Substitutions in a nanobody against an Aureimonas altamirensis DUF6894 family protein

Target sequence: MPLYFFHVAGAVTINDDVGTVLADDHAACLTLVQSTAEVVKDAGDKFCPSAEVRASVVDRDGHSLMQLKLTLMPQRSAPSRR

Starting nanobody, numbered sequentially along the chain: QVQLQESGGGLVQAGGSLRLSCAASGSIFYIIDMGWYRQAPGKEREFVATISSGGSTDYADSVKGRFTISRDNAKNTVYLQMNSLKPEDTAVYYCAVLAITPSPESLRKDYWGQGTQVTVSS

Predicted starting complex, target first:
């Protein structure tokens, strides 16, 4: 069963130097999505009013399998007016 | 798997101090909450203190002003500074963490240490 490493950068920083054995790439993908969602839920106050988080999973062979990117950005603009 | 290792317990005279430590290790993605609970012989386990990932703390009324919880997120370690100890504080102290692990079956779960004995003599 392959060994996977999970990293998060941006508003939250997680560096995985341990790794986790999972059944396959699909299990790694699901874990990335579910784990990132829990972190964003816990650390939500670090995201307002704007933030970016990039969560990634890398296998033992150095392949970056996928990245989950979450961006919160203001949409309000105030053109030149007083 | 997540493993918790408590240390710092022992025998101390009333009025004394002890500092407990608990290090979490294993396949840990993120630790949400860390805390301390205690159980005296013949009694139910009771809450002592908790600290969130953001540093917010809560204490049982019986220990407020005497105990201080802190955590080191880089080391996945929680501490309990116990001052002005009383015989009533005698118990096995357990650390607990609520953690996210990279496991589809047990993504978000509470983990418990094996406990460390604290004995406060008169």

All structures and effects on binding are computed by a model rather than measured.

1. Binder Gly26 grazes target Val18, and binder Ile100 rests on target Ser35, Glu38 and Val39. Do Gly26Val and Ile100Lys undermine what the starting design does well? Prediction: Yes, severely. The model finds no reliable complex, perhaps because lysine brings charge into a packed site, though either substitution could be responsible. The starting design remains the parent, which only a better mutant replaces.

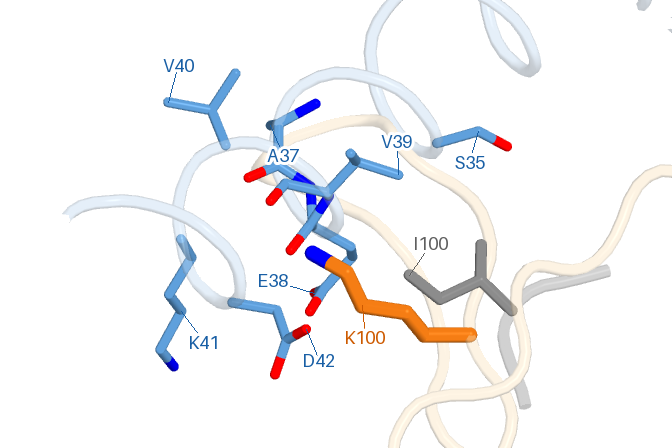
Ile100Lys overlaid on the parent's pose near target Ser35, Glu38 and Val39, with the old side chain gray, the new orange and target residues blue. Throughout, dashed lines are the polar contacts of just the one model drawn; the text goes by what most predictions agree on, which may be fewer bonds.

2. Binder Phe29 touches target Phe6, Val8, Ile14, Ser35 and Val39; binder Leu107 meets the target helix at Gln34, Ser35 and Glu38. Would Phe29Tyr with Leu107Pro be a gain or a loss for binding? Prediction: A gain, and both carry forward. Tyr29 keeps every partner except Val8, and Pro107 keeps leucine's. The backbones of binder Thr101 and Ser103 gain hydrogen bonds to target Ser35, while binder Ser53 loses its bond to target Asp42. Proline may steady the CDR3 loop, but neither substitution can be credited alone.

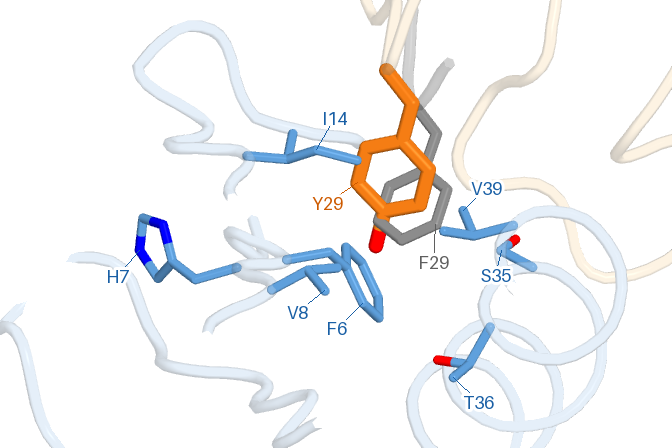
Phe29Tyr beside target Phe6, Val8, Ile14, Ser35 and Val39.

3. Binder Tyr30 touches target Ile14 and Val39 and hydrogen-bonds to Asp42; binder Ser103 bonds through its backbone to target Ser35. Could you say whether Tyr30Leu with Ser103Asn favors binding? Prediction: No, it is strongly unfavorable. No dependable pose emerges. Losing tyrosine's ring and hydroxyl may matter, as may disturbing CDR3.

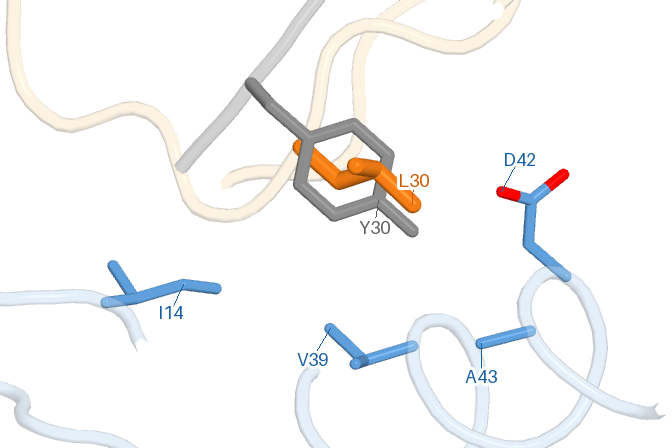
Tyr30Leu beside target Ile14, Val39 and Asp42.

4. Binder Pro102, in CDR3, lies against target Phe6. Does Pro102Val undermine the parent's fit? Prediction: Yes, it does. Valine keeps Phe6 and adds target Thr20 and Thr31, but hydrogen bonds from binder Ser27 to target Gly19 and binder Ser103 to target Ser35 disappear. Proline's rigidity probably matters more than the extra packing.

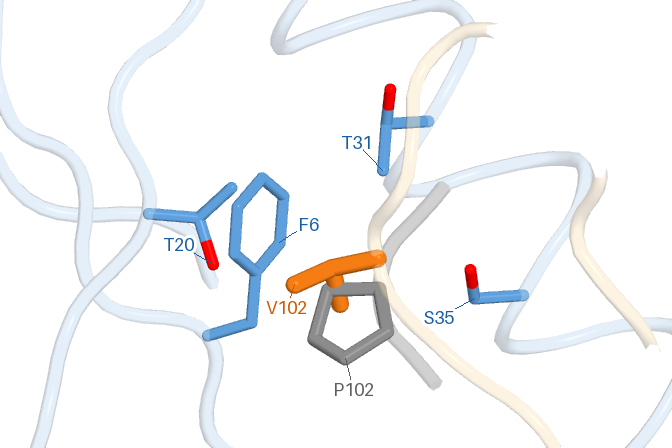
Pro102Val beside target Phe6, Thr20 and Thr31.

5. Binder Tyr30, in CDR1, spans target Ile14, Val39 and Asp42. Would Tyr30Trp be a gain or a loss? Prediction: A loss. Tryptophan retains Val39 and the Asp42 hydrogen bond but trades Ile14 for target Val12, suggesting that the larger ring fits less well.

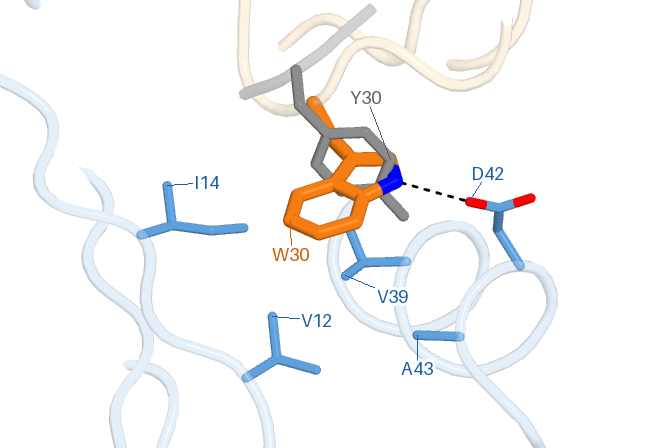
Tyr30Trp beside target Val12, Ile14, Val39 and Asp42.

6. Binder Pro104 sits against target Leu22, Leu30 and Thr31; binder Arg108 touches target Glu38, near the similarly charged Lys41. Is Pro104Lys with Arg108Ile a favorable change? Prediction: No, it is highly unfavorable. The model cannot place this mutant with confidence. Lysine may suit the leucine patch poorly, and isoleucine gives up the attraction to Glu38, but their effects cannot be separated.

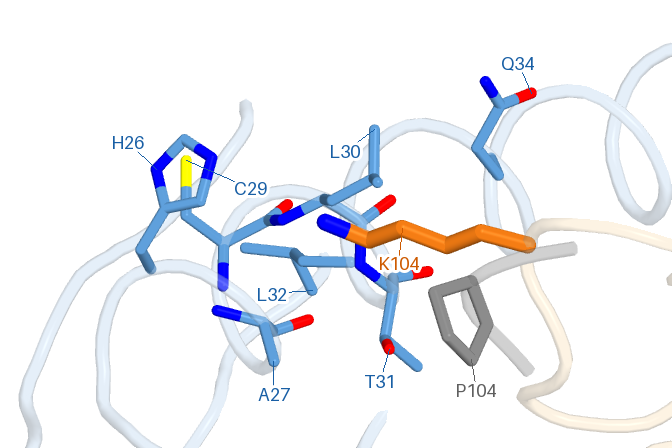
Pro104Lys overlaid on the parent's pose near target Ala27, Leu30 and Thr31.

7. Binder Tyr30 and Ile32 both touch target Asp42, the tyrosine also hydrogen-bonding to it. Do Tyr30Phe and Ile32Tyr undermine what the parent does well? Prediction: Yes, severely. No convincing complex forms. The missing hydroxyl at position 30, the added bulk at 32, or both could be the cause.

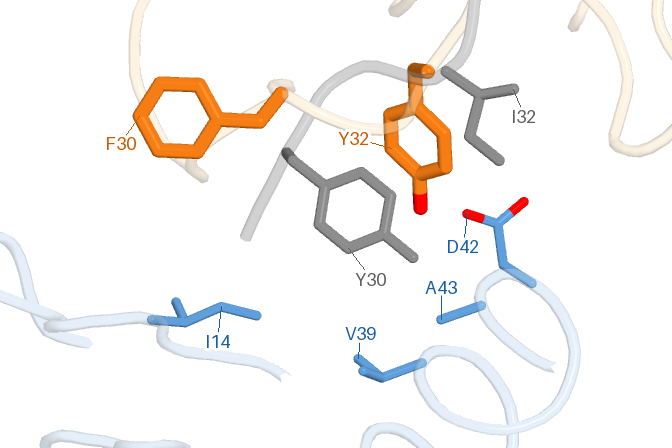
Tyr30Phe and Ile32Tyr overlaid on the parent's pose near target Ile14, Val39 and Asp42.

8. Binder Ile32, in CDR1, leans on target Asp42. Would Ile32Tyr alone be a gain or a loss? Prediction: A large loss. The pose is again uncertain, so this substitution could account for the previous result by itself. There is probably too little room for a ring beside the target helix.

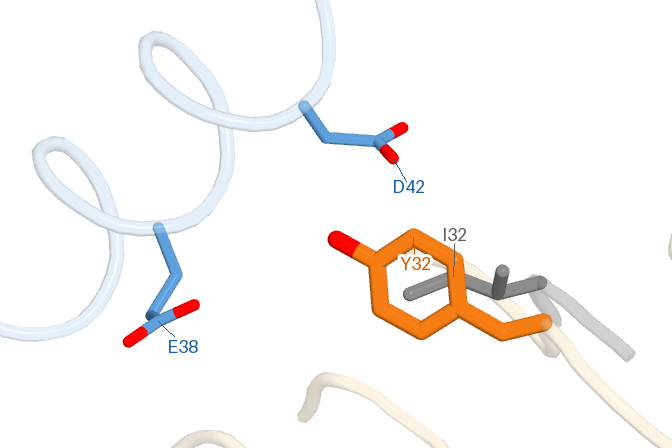
Ile32Tyr beside target Glu38 and Asp42.

9. Binder Tyr30 contacts target Ile14, Val39 and Asp42. Could you say whether Tyr30Leu alone favors binding? Prediction: No, it is unfavorable. Leucine reaches Val39 and Asp42 but loses the hydrogen bond and, like tryptophan, Ile14. Tyrosine seems valuable for supplying both. The setback is milder than in mutant 3, implying that Ser103Asn adds harm there.

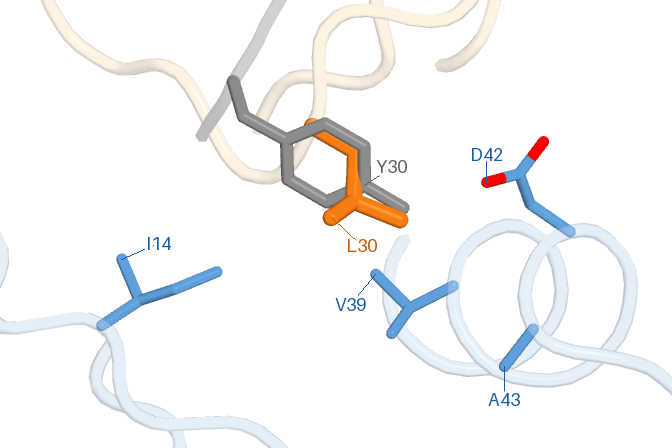
Tyr30Leu beside target Ile14, Val39, Asp42 and Ala43.

10. Binder Arg108, in CDR3, lies along target Glu38 near Lys41. Does Arg108Lys undermine the parent's fit? Prediction: Yes, it does. Lysine still touches Glu38 and no longer sits close to Lys41, while binder Tyr30 slips off target Ile14. These contacts explain the loss only partly, but positive charge alone appears insufficient.

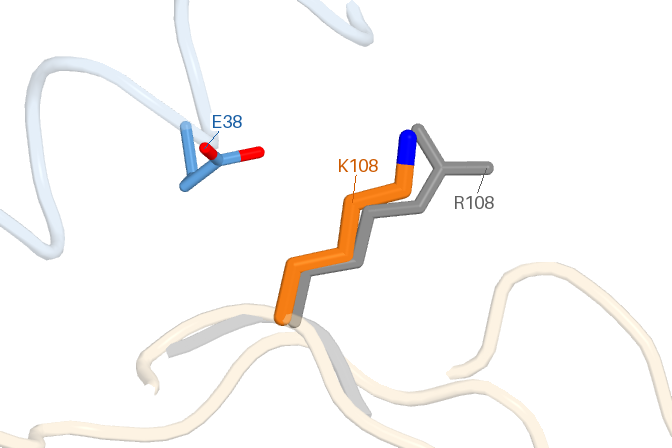
Arg108Lys beside target Glu38.

11. Binder Tyr29, in CDR1, nestles among target Phe6, Ile14, Ser35 and Val39. Would Tyr29Ser be a gain or a loss? Prediction: A large loss. No trustworthy pose remains. Serine keeps a hydroxyl but probably leaves this largely hydrophobic space between strand and helix unfilled.

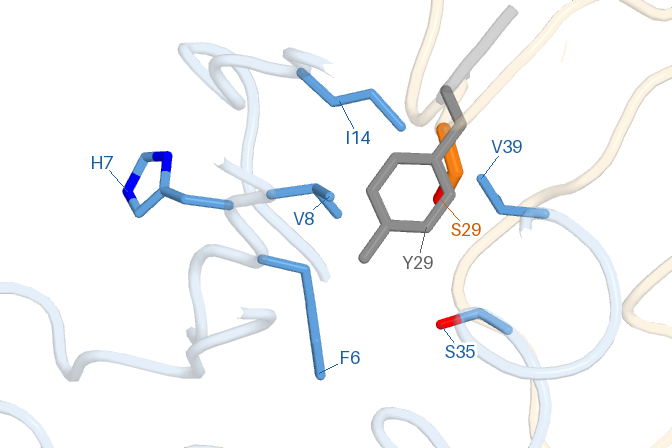
Tyr29Ser beside target Phe6, Ile14, Ser35 and Val39.

12. Binder Ser27, in CDR1, hydrogen-bonds to the backbone of target Gly19. Is Ser27Arg a favorable change? Prediction: Yes, strongly favorable, and this mutant becomes the parent. Arginine keeps that bond and adds a salt bridge to target Asp16, packing against Val18 and a hydrogen bond to Thr20. Its reach and charge likely explain the gain. Elsewhere, binder Arg108 forms a salt bridge with target Glu38 and binder Ser53 regains target Asp42, although binder Thr101 loses its bond to target Ser35.

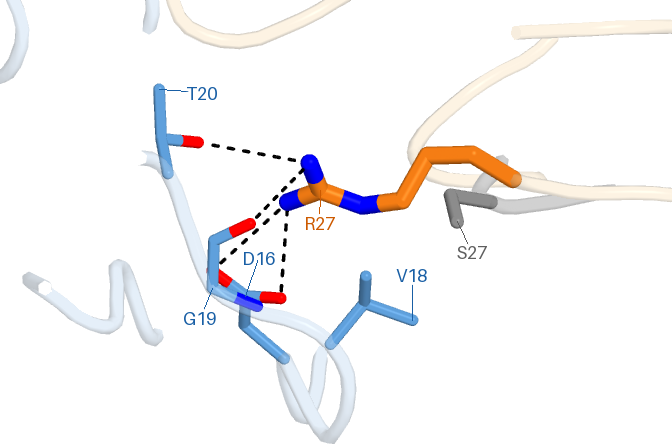
Ser27Arg near target Asp16, Val18, Gly19 and Thr20, with the old binder overlaid on the new pose.

13. Binder Tyr29 now touches target Phe6, Ile14 and Asp16 and hydrogen-bonds to the Phe6 backbone. Does Tyr29His undermine what the parent does well? Prediction: Yes, severely. The model settles on no reliable arrangement. Histidine's smaller, more polar ring probably cannot reproduce tyrosine's packing or reach.

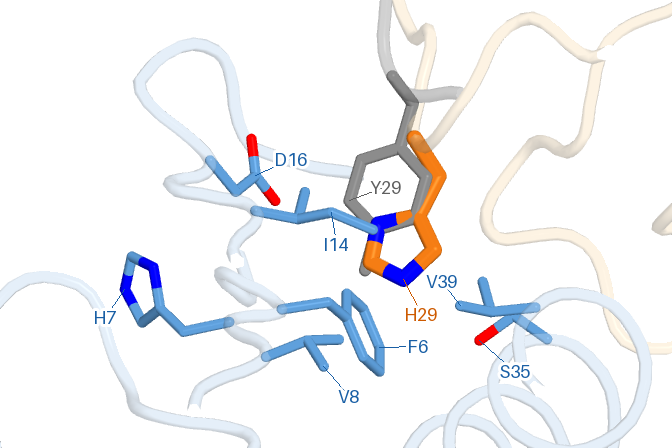
Tyr29His beside target Phe6, Ile14 and Asp16.

14. Binder Ser53, in CDR2, hydrogen-bonds to target Asp42, as the backbone of binder Ser103 does to target Ser35. Would Ser53His with Ser103Tyr be a gain or a loss? Prediction: A large loss. Both bonds vanish: His53 only brushes Asp42, and Tyr103 rests on target Thr20. Binder Tyr29 also loses its bond to target Phe6. Bulk at either position may shift the whole interface.

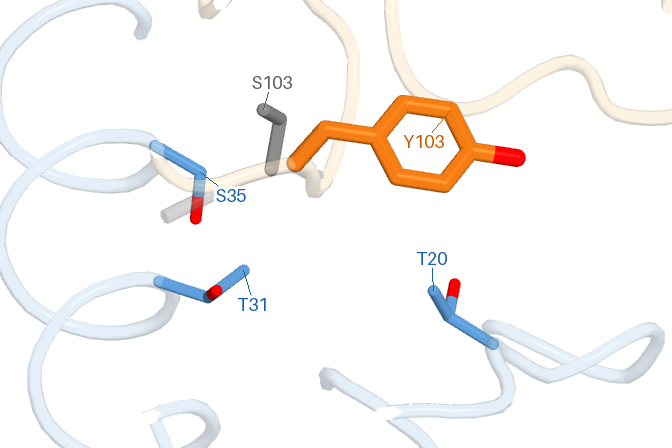
Ser103Tyr beside target Thr20, Thr31 and Ser35.

15. Binder Ile100, in CDR3, presses against target Glu38 and Val39. Could you say whether Ile100Phe favors binding? Prediction: No, it is unfavorable. Phenylalanine trades Val39 for target Ser35. Binder Pro102 gains a backbone bond to target Thr20, but binder Ser103 and Pro107 both lose Ser35, and Pro107 also leaves target Gln34. The ring may pry the loop from the helix.

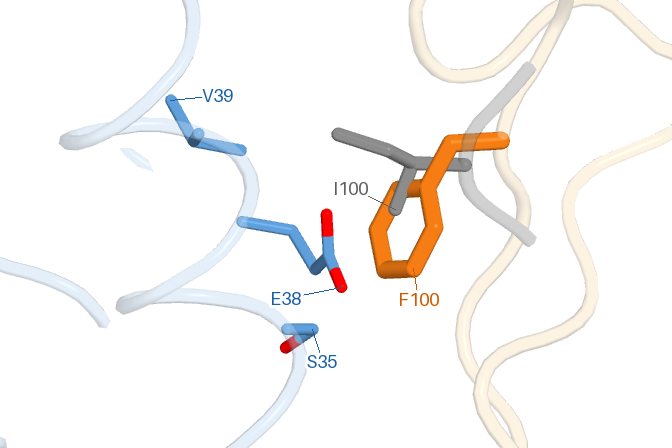
Ile100Phe beside target Ser35, Glu38 and Val39.

16. Binder Tyr29 bonds to the backbone of target Phe6, and binder Ile32 touches target Asp42. Do Tyr29Phe and Ile32Val undermine the parent's fit? Prediction: Yes, severely. No credible complex emerges. The pair removes a hydroxyl and a methyl group, and either could matter, although the starting design accommodates Phe29.

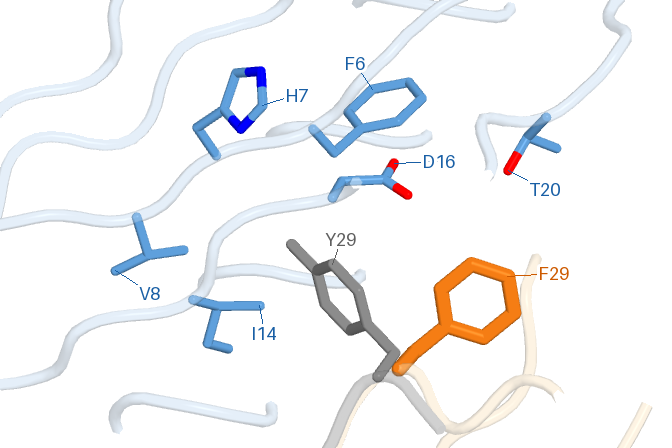
Tyr29Phe overlaid on the parent's pose near target Phe6, Ile14 and Asp16.

The best design overall is mutant 12, which carries Ser27Arg, Phe29Tyr and Leu107Pro. Its interface is modelled with confidence, and it is predicted to bind far better than the starting nanobody.

Final sequence: QVQLQESGGGLVQAGGSLRLSCAASGRIYYIIDMGWYRQAPGKEREFVATISSGGSTDYADSVKGRFTISRDNAKNTVYLQMNSLKPEDTAVYYCAVLAITPSPESPRKDYWGQGTQVTVSS

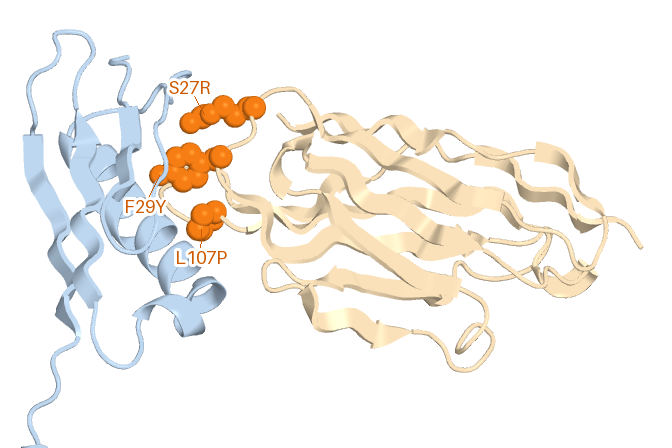
The final complex, with the target pale blue, the binder pale orange and side chains that differ from the start as orange spheres.

Against this target, the predictions favor a CDR1 with arginine at 27 to engage target Asp16 and Val18 through Thr20, tyrosine at 29 against target Phe6 and Ile14, and tyrosine at 30 to span target Ile14 and Asp42. Binder Ile32 and Ser53 complete the contacts around that aspartate. Along the target helix from Gln34 to Val39, they favor a CDR3 with isoleucine at 100, a small serine at 103, proline at 107 and arginine at 108, with binder Pro102 and Pro104 retained in the loop. Support for positions 53, 103, 104 and 107 comes only from paired substitutions.

The predictions argue against smaller polar residues at binder position 29, leucine or tryptophan at 30, aromatic bulk at 32 or 100, valine at 102 and lysine at 108. They also disfavor new packing that costs CDR3 its backbone hydrogen bond from Ser103 to target Ser35.